An arginine on a loop of the target, a YciI family protein from Roseobacteraceae, sits where both chains of an antibody Fv can reach it. Beside it lies a leucine, and nearby runs a strand whose backbone pairs with the antibody's CDR-H3 loop.

Target sequence: MKFVILFEDAPDADPDTRKTHMTRHLDFLERHSDKIEAAGPLSDTARLGRDGMWIVEADAEEDVDRLVQEDPFWPTGLRKSYAIIKWTQVYAAGSRLIAPS

Starting design: VH: QVQLVESGGGVVRPGRSLRLSCAASGFKLSYDNMNWVRQAPGKGLEWVAYINKGGSKKYYRDSVKGRFTISRDDSKNTLYLQMNSLRTEDTAVYYCARELERLVYVKSRYGDSEVWGLGTTVTVSS VL: DIVMTQSPLSLSVTPGEPASISCRSSQSVLQLFGFSYLDWYLQKPGHSPQLLIYLASHRDSGVPDRFSGSGSGTEYTLKISRVEAEDVGVYYCMQIGLDSDTFGQGTKLEIK

Modelled complex:
């Protein structure tokens, strides 16, 4: 099952926090490459106010919660919140993943 | 206890200015998006203005654009509405409100409930 | 410049009976991730407004399950399965747009 995770950064987060923890964050993403398919920052999402995104393969929301909270960024308080959105992937890597009904 | 308290209302003549304040307690204002909503006597609710966390985005209802300015001072935990060139149709009770996050399955370090103040009355009359 | 129109504007209900309030928008309400950005509020007499329903159908924390919301596009409905005395007040729908919000005119609910 695929999920999109949308992160919101805390507005008073120290900019040095991200720099200080970036290597461990990237190492964490690599160790979980079987689950975390993609990750990256978002540009201004207008009123949604989301700053980062992951695409994750997991069995349930609870598995995603554990994964997010294991990220070295999480205990630093860099992230104010995250939203977990189920995603039905219909096209990827140049191929359709569903048939017309 | 999470609370919002508006102040700065009063009776003024048309063309004058008022500055409303909204003091937050029990939470950090810096973490939240905020709105002003007004209600004319005996009338319905009317959205007035919005400011996001950090203050980089501000939106206004058309009838107040250019006259009203929403702002925040997160170090004082206070939201403001500067109201210039007041008109009789601006007469209302003014509420500030903390916006609820409108995405499902949100996990947040802080509370995500919508909170409203008790309102402050602005009367614009000659 | 989206307009929200509520119907009826006034409603008298016998306690224990259902109530239904509709809200129609002049154009489709913002939809993101399959969710319609349409809220319902209750303003009890002498009180500030309180959120009941967000994203058309999601009850806010502490709202009784006798309240339900439904709809999409331009038509939305708030239902109260069994009206109670504490439900008296004025109900508002509100659309949330990218750069503006709009309330409906309100529906006054009274007990008969």

All structures and binding effects described here are predicted; none is measured. HC and LC mark residues of the binder's heavy and light chains, numbered sequentially along each chain. Each variant makes one swap in the best design so far, and the swap is carried forward only if it improves on that design.

## Variant 1: HC R109P

If HC R109P goes ahead, the starting design is predicted to remain the better binder. HC R109, in CDR-H3, hydrogen bonds to the backbone of target W74 and R79, rests against W74 and K80, and pairs its own backbone with that of K80. Proline has neither the long side chain nor a backbone NH, which probably explains the loss, although this variant cannot be placed reliably on the target.

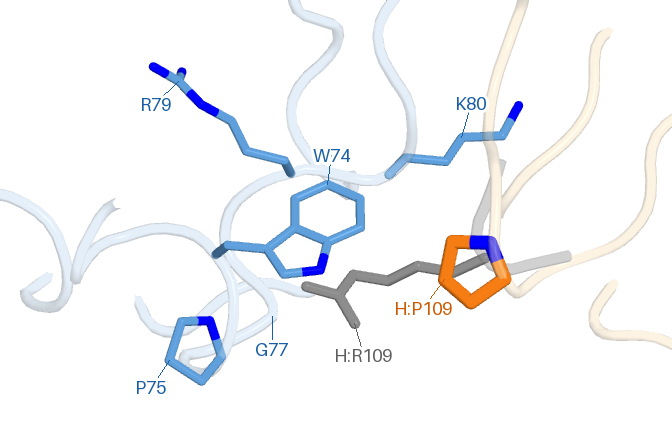
HC R109P near target W74, R79 and K80, with the old side chain in gray, the new one in orange and target residues in blue. Each close-up shows one of several predicted models, with close polar atoms joined by dashes; the text counts only contacts that most of the models share.

## Variant 2: LC I96W

The takeaway for LC I96W is that predicted binding improves. The isoleucine in CDR-L3 only grazes the loop arginine, target R47, whereas tryptophan lies against both R47 and its neighbor L48. A broad aromatic ring suits both a flat guanidinium group and an aliphatic side chain, so better coverage of this loop is the likely cause. Elsewhere, HC Y31 gains contact with target A10. The swap is kept.

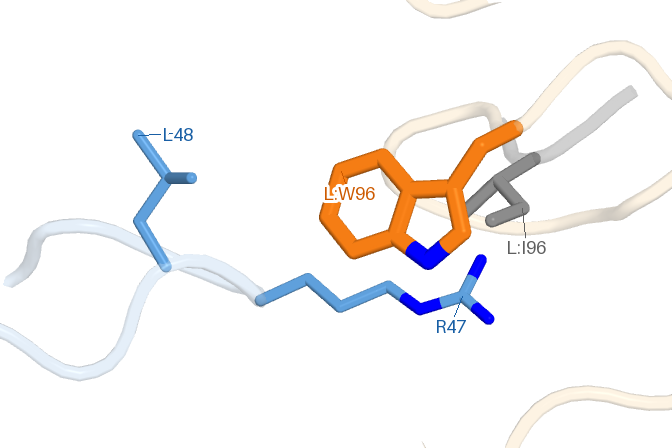
LC I96W beside target R47 and L48.

## Variant 3: LC F33Y

The LC F33Y variant appears, in prediction, to bind far less strongly than the best design so far. LC F33, in CDR-L1, sits against a hydrophobic patch of target L6, L48 and I85. Tyrosine adds only a hydroxyl, but those side chains offer it no hydrogen bond and may leave it no room. This remains an inference, since the variant has no dependable bound structure.

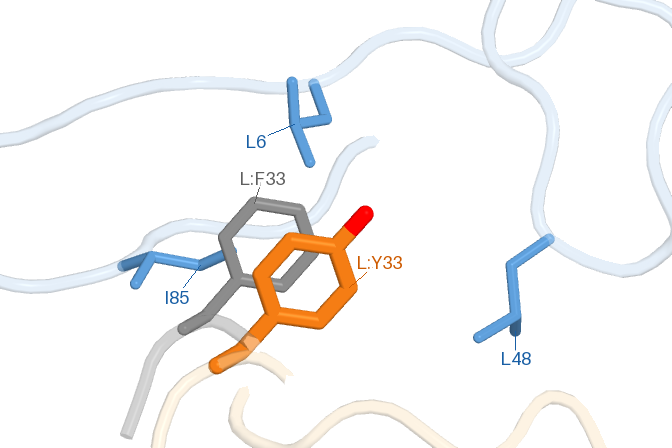
LC F33Y with target L6, L48 and I85.

## Variant 4: LC G97L

Against the best design so far, the computed binding outcome for LC G97L is a large loss. This CDR-L3 glycine hydrogen bonds through its backbone to target R47. Glycine allows a close approach and unusual backbone angles, and leucine could interfere with either. How the variant would sit on the target is uncertain.

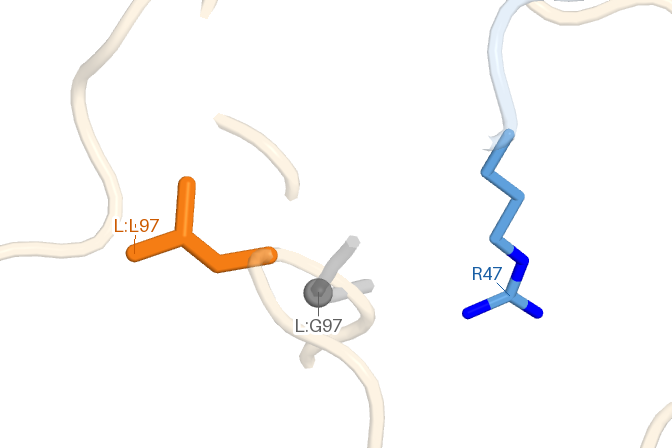
LC G97L laid onto the earlier design's pose, next to target R47.

## Variant 5: HC E101Y

If HC E101Y is made, the variant is expected to match the best design so far as a binder. The CDR-H3 glutamate forms a salt bridge with target R50 but lies near the like charge of E8. Tyrosine instead hydrogen bonds to target K80 and touches S81, while HC N35 gains a hydrogen bond to target R47. The gains and losses seem to cancel, and glutamate stays.

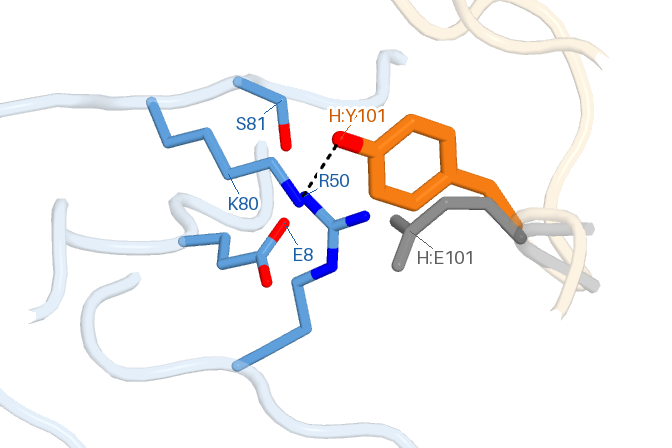
HC E101Y among target E8, R50, K80 and S81.

## Variant 6: HC Y110D

For HC Y110D, the prediction is that binding deteriorates. Tyrosine at this CDR-H3 position now makes only glancing contact with target K80, and aspartate does the same, forming no salt bridge despite its opposite charge. The contacts do not explain the loss.

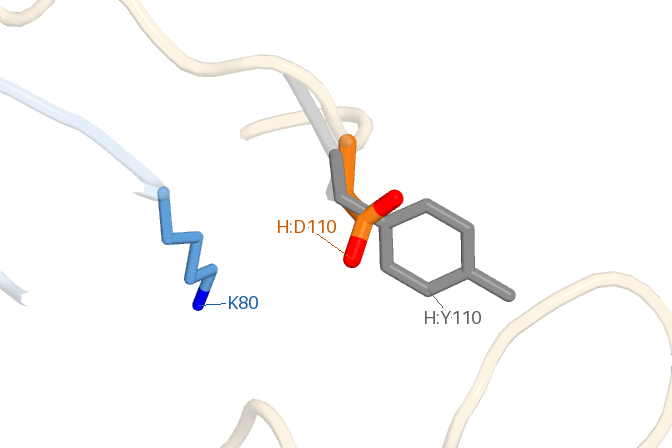
HC Y110D near target K80.

## Variant 7: HC Y50E

As modelled, the HC Y50E variant seems to bind less strongly than the best design so far. The CDR-H2 tyrosine leans against target R47, and glutamate replaces that contact with a salt bridge. HC Y59 and the backbone of LC S100 also engage the arginine. A charged group must shed water to form such a pair, and the bridge may not repay both that cost and the lost nonpolar contact.

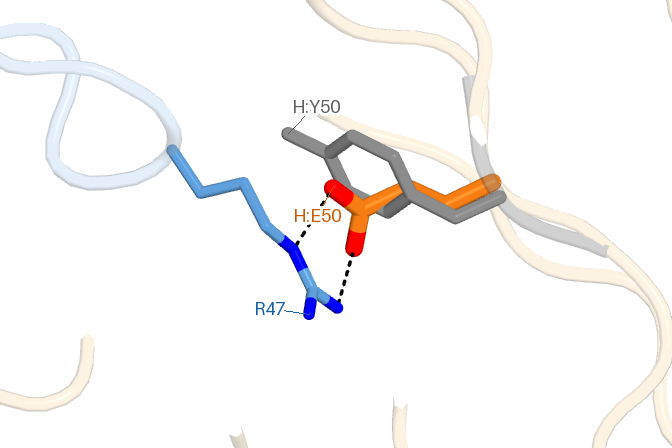
HC Y50E beside target R47.

## Variant 8: HC Y50D

The predicted binding outcome for HC Y50D, relative to the best design so far, is a loss. The shorter acid also bridges to target R47, with the same added contacts from HC Y59 and LC S100, while LC F33 loses touch with target L48. The arginine already pairs with HC E99 and LC D101, so another acid plausibly offers less than the packing it replaces.

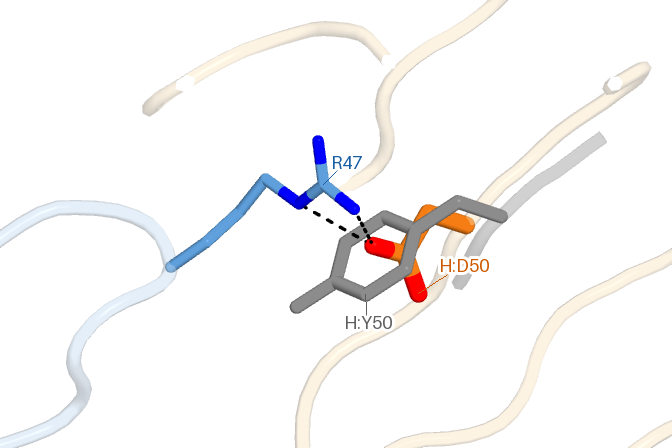
HC Y50D beside target R47.

## Variant 9: HC L100K

If HC L100K goes ahead, the variant is predicted to outperform the best design so far as a binder. Neither leucine nor lysine at this CDR-H3 position keeps a consistent contact with the target, so the contacts leave the gain unexplained. An indirect effect on loop shape or charge balance is possible, as the lysine lies between HC E99 and HC E101. The swap is carried forward with LC I96W.

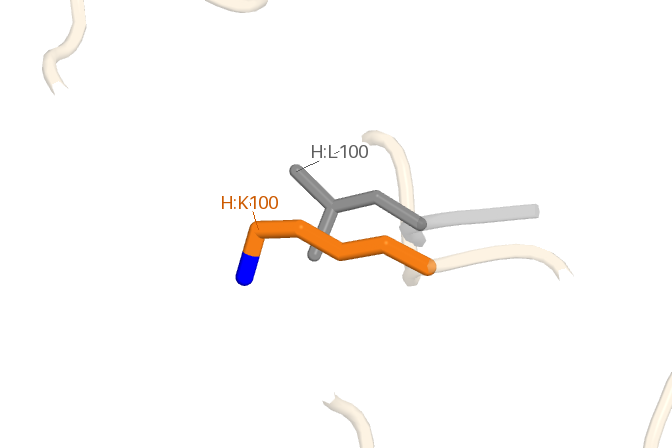
HC L100K, with no target residue near enough to be drawn.

## Variant 10: HC R109P

The takeaway for HC R109P, now in the updated design, is that computed binding weakens. Proline still touches target W74, but the arginine's hydrogen bonds to the backbone of W74, R79 and K80 disappear, as does its packing against G77 and K80. HC S108 picks up target S81, while HC V106 lets go of target A83. Touching the tryptophan apparently cannot replace a grip on the surrounding backbone.

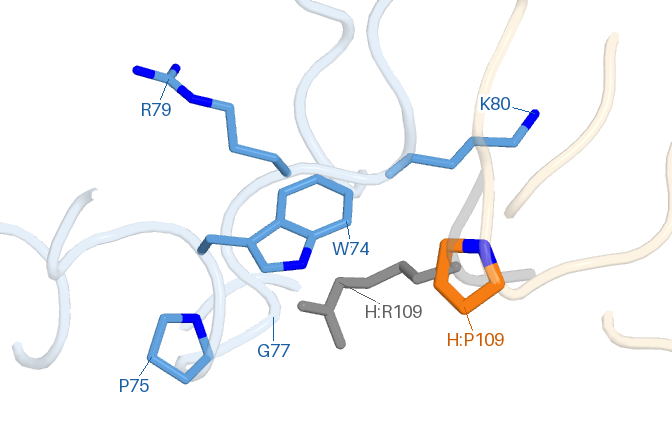
HC R109P with target W74, G77, R79 and K80.

## Variant 11: HC E99N

The HC E99N variant appears, in prediction, to bind about as strongly as the best design so far. This CDR-H3 position gives up its salt bridge with target R47, and asparagine finds no lasting contact. HC L103 also slips from target R50. New contacts may compensate: HC Y59 meets target R47, and HC Y105 touches and hydrogen bonds to target D65. The swap is not kept.

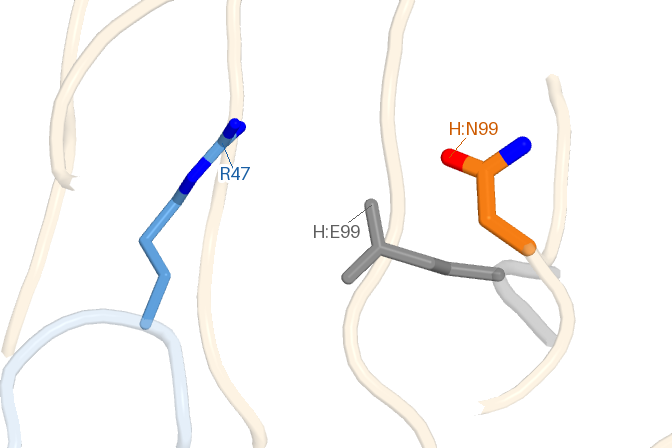
HC E99N near target R47.

## Variant 12: LC S100D

Compared with the best design so far, the modelled binding outcome for LC S100D is a wash. The CDR-L3 serine only brushes target R47. Aspartate hydrogen bonds to it through the backbone but makes no salt bridge, so the added charge seems to go unused. Serine stays.

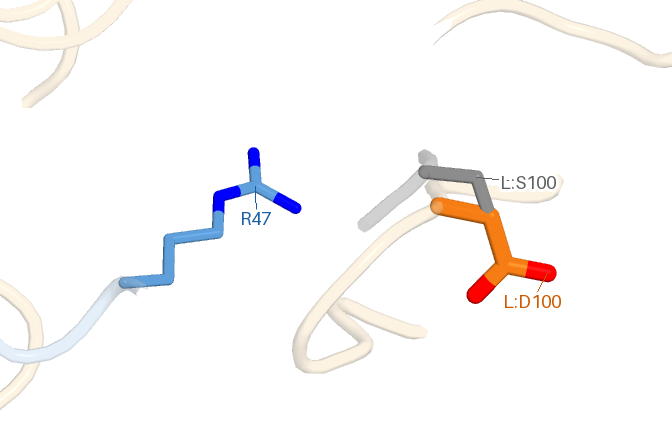
LC S100D near target R47.

## Variant 13: HC L103I

If HC L103I is made, the best design so far is expected to remain the better binder. Both isomers at this CDR-H3 position lie against target L48, R50 and A83, and the only contact lost is between HC K107 and target D65. Isoleucine branches closer to the backbone and may shift the loop, but the contacts alone say little about the cause.

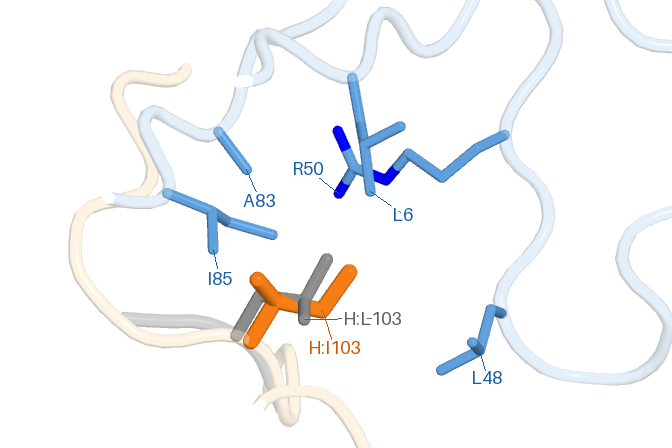
HC L103I among target L6, L48, R50, A83 and I85.

## Variant 14: LC G97I

For LC G97I, the takeaway is that predicted binding deteriorates. The glycine's backbone hydrogen bond to target R47 is lost, isoleucine makes no stable contact in return, and HC L103 parts from target R50. Together with LC G97L, this suggests that CDR-L3 cannot hold a bulky side chain here and still meet the arginine closely.

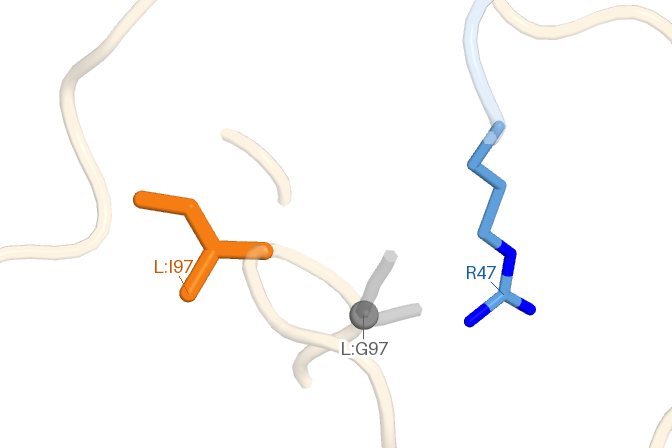
LC G97I next to target R47.

## Variant 15: HC Y105N

As computed, the HC Y105N variant seems to bind more strongly than the best design so far. Tyrosine in CDR-H3 rests on target I84 and pairs with it backbone to backbone. Asparagine keeps both interactions, adds a side-chain hydrogen bond to the I84 backbone, and touches target E61. HC K107 meanwhile trades contact with target D65 for a salt bridge with E61. A small amide suits an exposed strand backbone, and either new bond could contribute. The swap is kept.

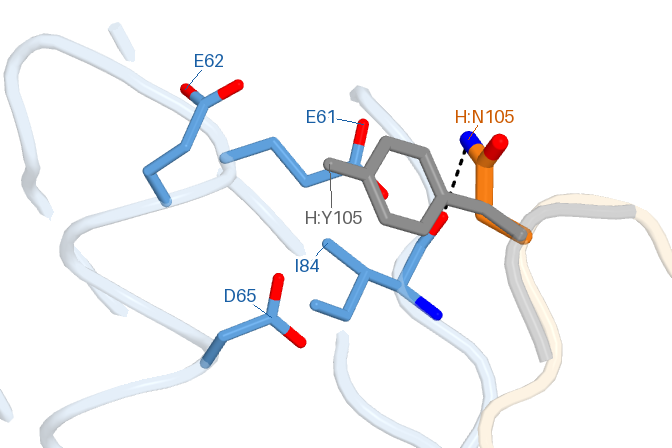
HC Y105N with target E61, D65 and I84.

## Variant 16: HC Y50I

The expected binding outcome for HC Y50I, set against the best design so far, is a draw. Isoleucine lies against target R47, as tyrosine does. HC N33 gains a hydrogen bond to that arginine's backbone, while HC K57 loses target A46 and LC F33 loses target L48. Read alongside the two acids, this suggests that the position needs nonpolar surface, though not necessarily a ring. Tyrosine stays.

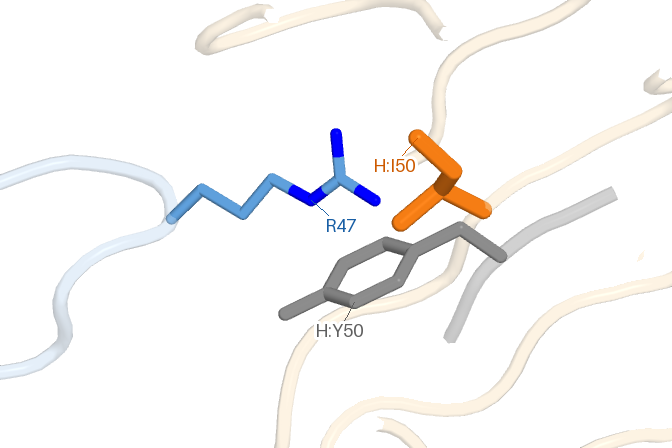
HC Y50I beside target R47.

## Variant 17: LC D60A

If LC D60A goes ahead, predicted binding is about level with that of the best design so far. Neither aspartate nor alanine at this CDR-L2 position has a persistent contact with the target, so removing the charge probably leaves the interface undisturbed. The swap is not adopted.

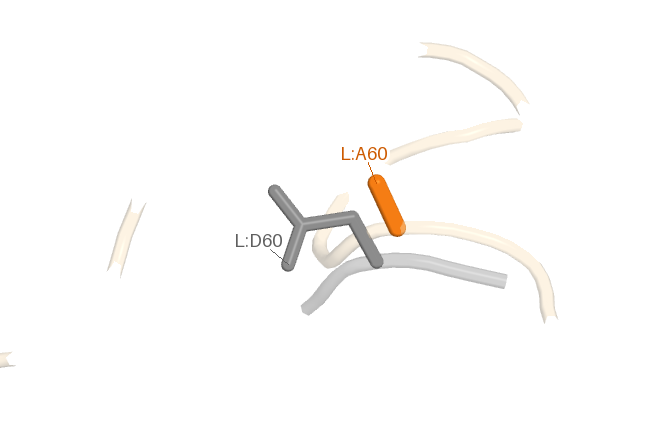
LC D60A, with no target residue close enough to be shown.

## What the target wants from a binder

The best design overall carries LC I96W + HC L100K + HC Y105N. It is predicted to bind far better than the starting design, and its interface is modelled with confidence.

Final design: VH: QVQLVESGGGVVRPGRSLRLSCAASGFKLSYDNMNWVRQAPGKGLEWVAYINKGGSKKYYRDSVKGRFTISRDDSKNTLYLQMNSLRTEDTAVYYCAREKERLVNVKSRYGDSEVWGLGTTVTVSS VL: DIVMTQSPLSLSVTPGEPASISCRSSQSVLQLFGFSYLDWYLQKPGHSPQLLIYLASHRDSGVPDRFSGSGSGTEYTLKISRVEAEDVGVYYCMQWGLDSDTFGQGTKLEIK

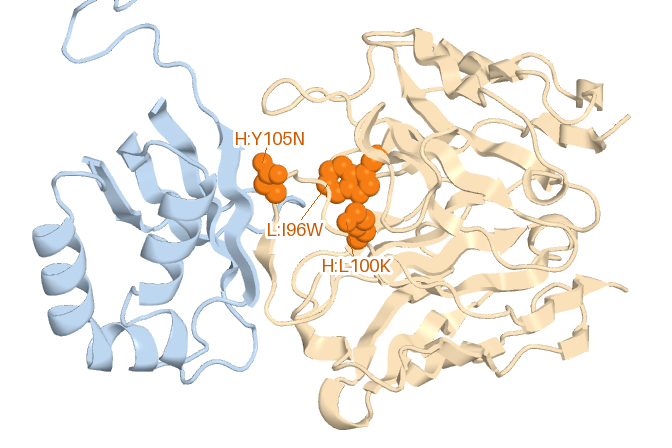
The whole final complex, with the target in pale blue, the binder in pale orange and side chains that differ from the start as orange spheres.

Around target R47, the predictions favor close packing over additional negative charge: tryptophan at LC 96, tyrosine or isoleucine at HC 50, and glycine at LC 97. HC E99 and LC D101 supply salt bridges, although the former can give way to asparagine at little predicted cost. On the hydrophobic patch of target L6, L48 and I85, the predictions strongly favor the plain ring of LC F33 over tyrosine.

Along target K80 to I84, they favor a CDR-H3 that hydrogen bonds to the backbone. HC N105, HC K107 and HC R109 pair with it through their own main chain, and the asparagine and arginine side chains add further bonds to the target's backbone. Leucine is preferred at HC 103, as are lysine at HC 100 and tyrosine at HC 110, for reasons the contacts leave unclear. HC Y31 and the salt bridges from HC D32, HC K53 and HC K57 to target K80, E8 and D44 extend the interface, but no variant tests them.

The changes to avoid, according to the predictions, are above all a hydroxyl on LC F33 and bulk at LC 97, followed by proline at HC 109, isoleucine at HC 103, and an acid in place of tyrosine at HC 50 or HC 110.